# Tuning a minibinder against a YgiT-type zinc finger protein

The target was a YgiT-type zinc finger domain protein from Leptospiraceae. Its binding site combined an exposed strand, a cysteine-bearing loop, polar helix surfaces and the C-terminal tail.

Target sequence: MRNKEWIDCPSCGAKNSMLLKSNVTENYSVKGYGFLKITGLNGHFCKVCKDGIFTRKSQNHINSVVAEFKAKKDAQVTIVADLISVDQMAKKLKLSRQSIHKMMTDGKIRYVFVGGIRLPLKKQTLTHKQ

Starting minibinder, 71 residues: MEERVEVIKQALDDGYAWIFKKRKGYSFALYREDNTYIVQINDLETGEVTFLDFDDDEIEEFIRKVIAASQ

In silico complex, binder last:
Amino acid sequence: MRNKEWIDCPSCGAKNSMLLKSNVTENYSVKGYGFLKITGLNGHFCKVCKDGIFTRKSQNHINSVVAEFKAKKDAQVTIVADLISVDQMAKKLKLSRQSIHKMMTDGKIRYVFVGGIRLPLKKQTLTHKQ
Amino acid sequence: MEERVEVIKQALDDGYAWIFKKRKGYSFALYREDNTYIVQINDLETGEVTFLDFDDDEIEEFIRKVIAASQ
Repeated sequence: MRNKEWIDCPSCGAKNSMLLKSNVTENYSVKGYGFLKITGLNGHFCKVCKDGIFTRKSQNHINSVVAEFKAKKDAQVTIVADLISVDQMAKKLKLSRQSIHKMMTDGKIRYVFVGGIRLPLKKQTLTHKQ
Repeated sequence: MEERVEVIKQALDDGYAWIFKKRKGYSFALYREDNTYIVQINDLETGEVTFLDFDDDEIEEFIRKVIAASQ
């Protein structure tokens, strides 16, 4: 692989098709919640097939912003009985509190955001190792 | 051993996220986390997001299948 600049697309094979996108804003359609503008994204994308690469930081940013967007919207409609504390989720999954917070930031654990606090959903499908 | 599969997998090992933008109602984001590979599946029709943990062989086969289906 060439340094950090991409030239040919490995997905579709198109020659000289990868375009640098620096500090761009993308509109994300979050189905069921609405549209969200996410800024500061960096990557390279194929002008033919549209596949491409984000820096890991950009991808983490996308996931975090989308997760929080959903969390604020869900706070308006979620029944309190469907929520548990971070401590309770940590005990349930046998993970640290820090791990639970990281998973919420990454979008792996669904939560609501209310009163400045993240509260996980009690019932949800979680990532598992195959 | 496909050269294109190796290029994409090397990008994940180098700390990038590879995006398959649209595949029949889905988009995929692939990236490495610690000693595993994550396949983030975004269902474009329902908005559901799923995260799967893959090993080396599983991620290579996934990349191969997606590239092949794109032809």

All structures and outcomes here were computed rather than measured, so real binding may differ. Each mutant was compared with the baseline, the best design up to that point, and edited positions always refer to the binder.

## The binder's strands and C-terminal end

The first mutant combined Y to F at position 16, D to V at position 53 and E to H at position 58. Y16 had rested on target I53 and T55, D53 lay against target K129, and E58 grazed target Q130. The prediction hardly moved. F16 added target M1 and V53 made backbone hydrogen bonds to target H128 and Q130, without evident net benefit.

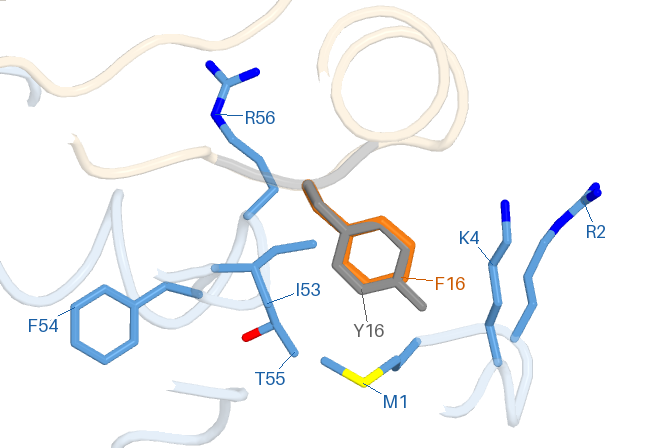
Y to F at position 16 near target I53 and T55, with the old side chain gray, the new one orange and target residues blue. Here and below, any dashes link polar atoms that lie close in one sampled model; the text counts only contacts that most of the models share.

S to L at position 70 altered a residue near the binder's end that had no stable partner. It ranked lower. L70 reached target S11, but binder R4, V7 and W18 lost their packing on target P10, probably a poor trade.

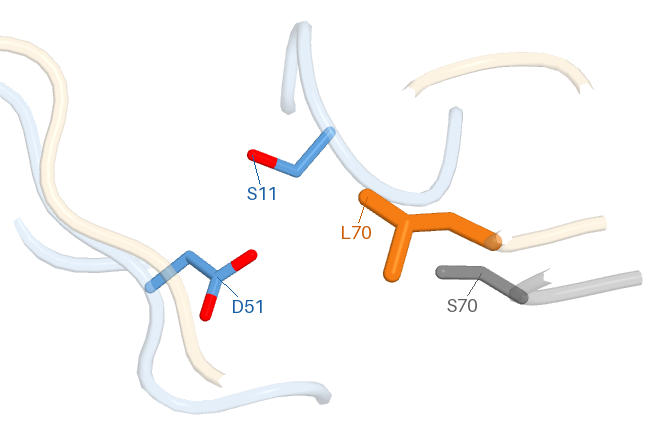
S to L at position 70, with target S11 and D51.

In the second helix, I to F at position 67 enlarged a side chain that skimmed target P10 and S11. The mutant scored level with the baseline, although the ring settled against target S11.

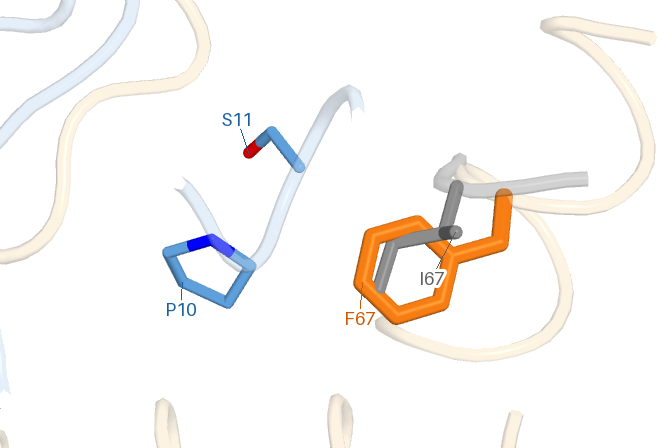
I to F at position 67, with target P10 and S11.

## The sheet face and nearby loops

I to N at position 19 changed a first-strand residue lying against target G52 and F54. Predicted binding was essentially unchanged. N19 kept the backbone pairing with target G52, and a new hydrogen bond to target Q59 may have offset the reduced packing.

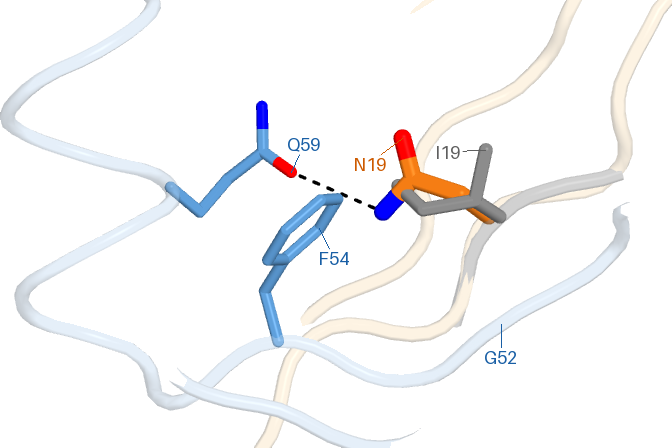
I to N at position 19, with target G52, F54 and Q59.

Q to S at position 40 shortened a third-strand residue hydrogen-bonded to target N63. This mutant came out far behind in the prediction. Serine made no lasting contact, presumably because it could not span the gap.

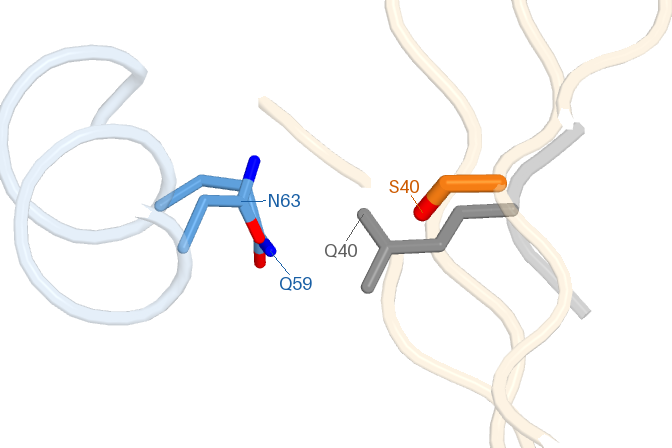
Q to S at position 40, with target Q59 and N63.

Y to W at position 31 enlarged a second-strand ring resting on target R56 and Q59. It scored below the baseline. Tryptophan kept both contacts, while binder E33 lost its salt bridge to target K102, though that loss need not have been the cause.

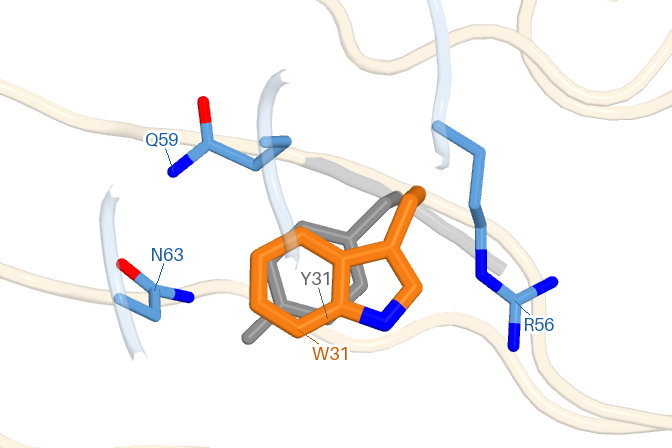
Y to W at position 31, with target R56 and Q59.

Q to M at position 71 replaced the last residue, which had no consistent contact. The ranking held steady, and methionine found no partner either.

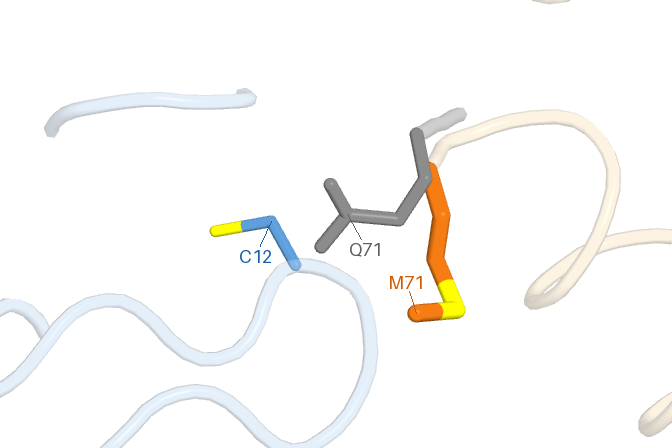
Q to M at position 71, with target C12.

The next mutant joined Y to W at position 16, A to L at position 17 and K to Y at position 22. Y16 had touched target I53 and T55, A17 paired with the backbone of target F54 and touched Q59, and K22 brushed target D51. Binding was predicted to be much weaker. The binder could not be placed reliably, perhaps because the added bulk disrupted strand pairing.

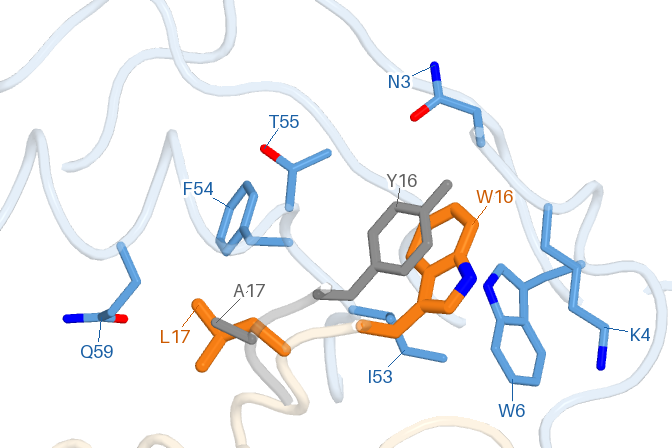
Y to W at position 16 and A to L at position 17, with target I53, F54, T55 and Q59.

K to R at position 21 came with N to Y at position 42 and V to A at position 66. K21, in a loop, had contacted target K50 and D51, while the other two lacked stable partners. The mutant ranked higher, and all three edits entered the baseline. R21 added packing on target F45 and a hydrogen bond to the target K50 backbone, while Y42 hydrogen-bonded to target Q59. Either might have helped, but this mutant could not separate the edits.

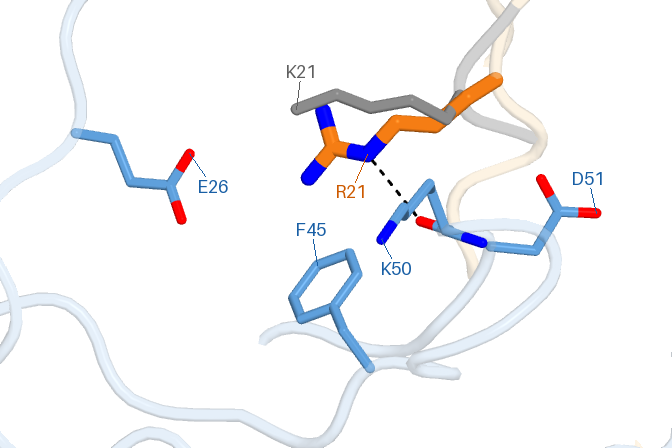
K to R at position 21, with target F45, K50 and D51.

## The paired strand and its surroundings

R to T at position 4, V to M at position 7 and Y to P at position 31 followed. In the first helix, R4 had contacted target P10 and S11, and V7 target W6 and P10, while Y31 lay on target R56 and Q59. The combination ranked far lower. T4 and M7 still packed, but P31 lost contact and the binder shifted. Proline lacks a backbone NH and may have distorted the sheet, although its effect was not isolated.

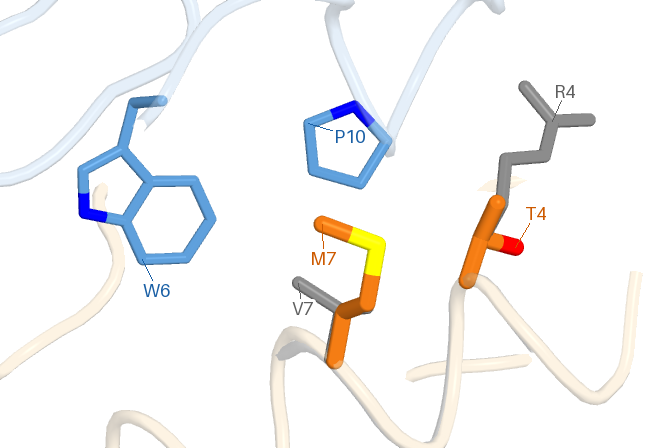
R to T at position 4 and V to M at position 7 near target W6 and P10, with the old binder laid onto the new pose.

I to E at position 19 replaced a side chain now nestled against target F45, G52 and F54. The edit was expected to reduce affinity sharply. Only the backbone bond survived, suggesting that this aromatic patch accepted a neutral amide much more readily than a charge.

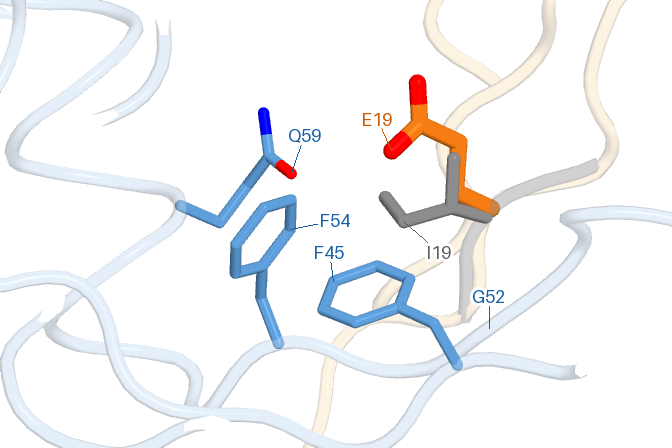
I to E at position 19, with target F45, G52 and F54.

Another mutant carried G to A at position 15, A to V at position 17 and S to R at position 70. In this baseline, those residues hydrogen-bonded to the backbones of target R56, F54 and S11, respectively. It scored far below the baseline. A15 lost its bond, V17 added contact with target R56, and R70 formed a salt bridge with target D51. Crowding along the paired strand was one possible cause.

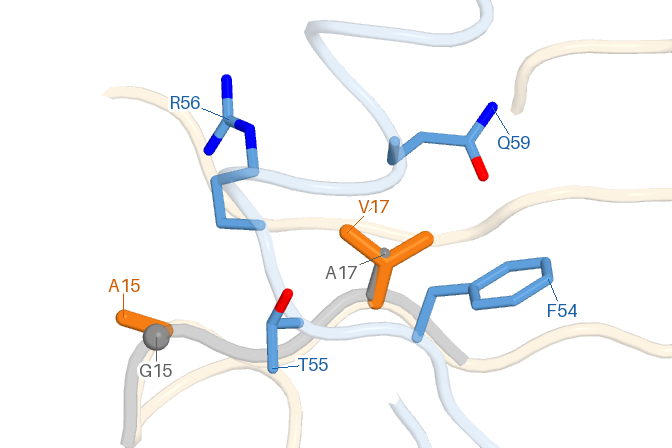
A to V at position 17 and G to A at position 15, with target F54, R56 and Q59.

A to T at position 29 accompanied S to D at position 70 and Q to Y at position 71. A29 had grazed target Q59, S70 bonded to target S11, and Q71 brushed target S11 and C12. The trio fell well behind in the prediction. Y71 engaged target S11 as D70 let go. T29 pressed on target Q59 while binder Y31 lost that contact, possibly through competition for space.

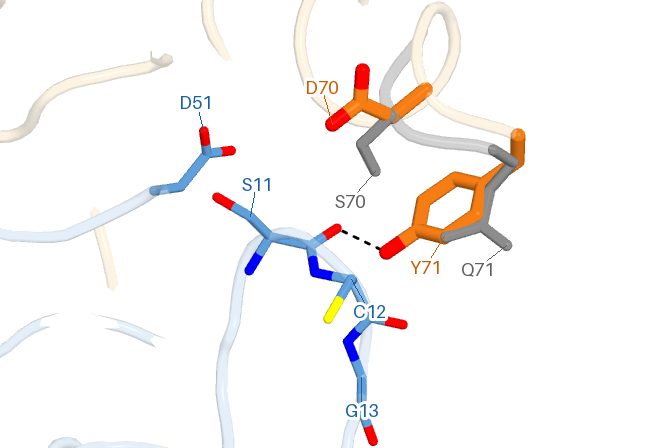
Q to Y at position 71 and S to D at position 70, with target S11 and C12.

I to V at position 19 trimmed the side chain covering target F45, G52 and F54. The mutant was predicted to bind more weakly. Valine packed only on target F54 and, unlike asparagine, offered no side-chain hydrogen bond, which likely left the loss uncompensated.

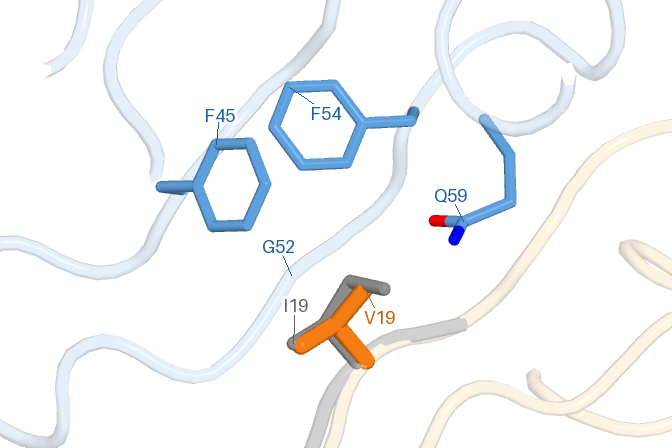
I to V at position 19, with target F45, G52 and F54.

## Aromatic and charged positions around the sheet

Y to W at position 31, the ring on target R56 and Q59, was repeated in the newer baseline. This time it ranked about equal. Both contacts persisted and binder E33 again lost target K102, so that salt bridge did not explain the differing outcomes.

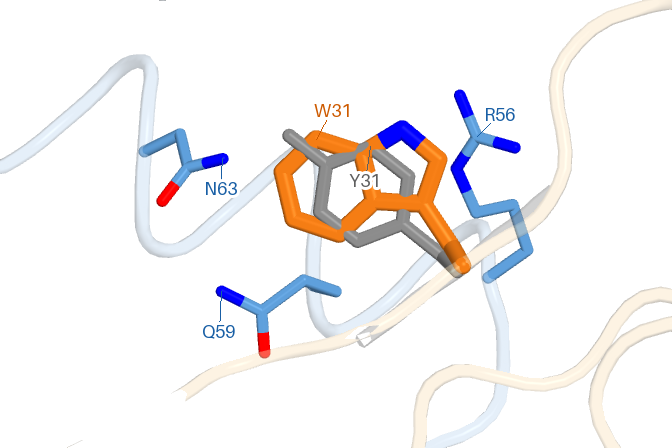
Y to W at position 31, with target R56, Q59 and N63.

R to K at position 21 reverted the residue touching target F45, K50 and D51. Predicted affinity stayed about the same. Lysine gave up the extra contacts with target F45 and the K50 backbone, suggesting that the earlier gain owed more to binder Y42, A66 or both. R21 stayed in the baseline.

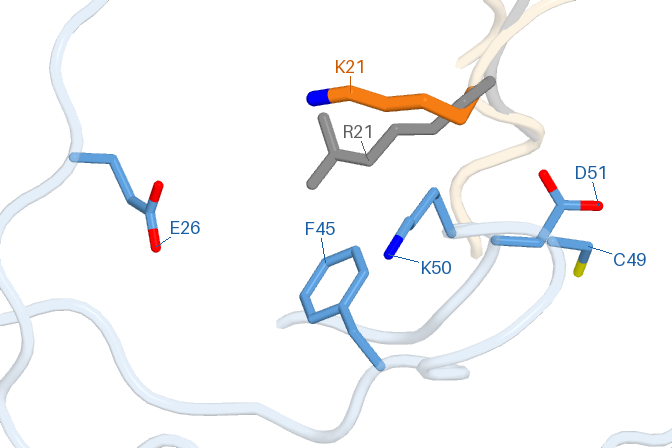
R to K at position 21, with target F45, K50 and D51.

R to Y at position 23, R to L at position 32 and T to I at position 46 were made together. R23 had formed a salt bridge with target D51, R32 bonded through its backbone to target R56, and T46 skimmed target K31. The mutant ranked lower. L32 kept its bond, but Y23 and I46 made no stable contact, and binder W18 lost packing on target P10, G52 and I53. The missing charge pair and packing may both have mattered.

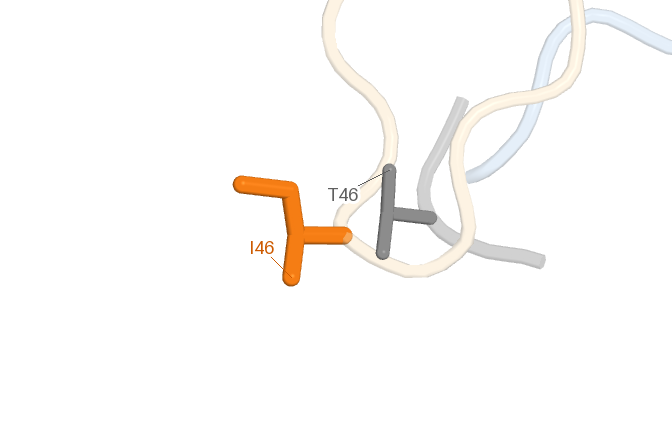
T to I at position 46, with no target residue close enough to draw.

W to Y at position 18 put a smaller ring on the first strand, where tryptophan had touched target W6, P10, G52 and I53. It came out ahead in the prediction and was kept. Tyrosine traded target W6 for D51 and hydrogen-bonded to target S11. Its hydroxyl probably suited the polar rim of this site while the ring preserved most of the packing.

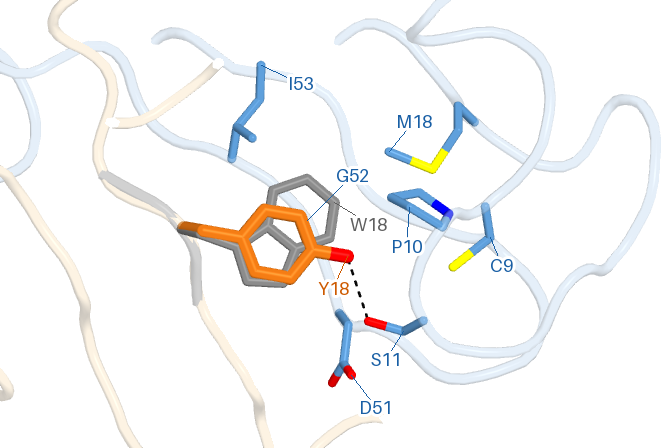
W to Y at position 18, with target P10, S11, D51, G52 and I53.

## The whole interface

The best design carried W to Y at position 18, K to R at position 21, N to Y at position 42 and V to A at position 66. It ranked far higher than the start, with a confidently predicted interface.

Final sequence: MEERVEVIKQALDDGYAYIFRKRKGYSFALYREDNTYIVQIYDLETGEVTFLDFDDDEIEEFIRKAIAASQ

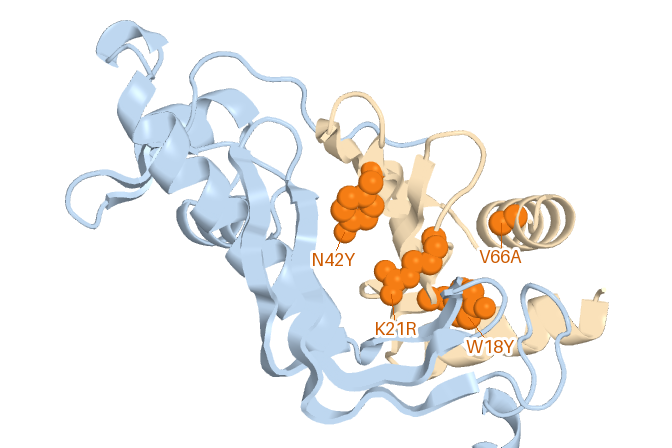
The final complex, with the target pale blue, the binder pale orange and side chains that differ from the start as orange spheres.

The predictions favored a binder strand paired with target G52 and F54, carrying tyrosine at position 18 beside target P10 and S11 and isoleucine at position 19 over target F45 and F54. Across the sheet, they favored an aromatic ring at position 31 and glutamine's reach at position 40, with Y42 a plausible partner for target Q59. Position 21 accepted either lysine or arginine, and the best design retained salt bridges from binder R23 and E33.

The predictions argued against glutamate or valine at position 19, serine at position 40 and leucine at position 70. Less certainly, since these edits came in groups, they also disfavored extra bulk at positions 15, 17 and 29, proline at position 31 and loss of the charge at position 23.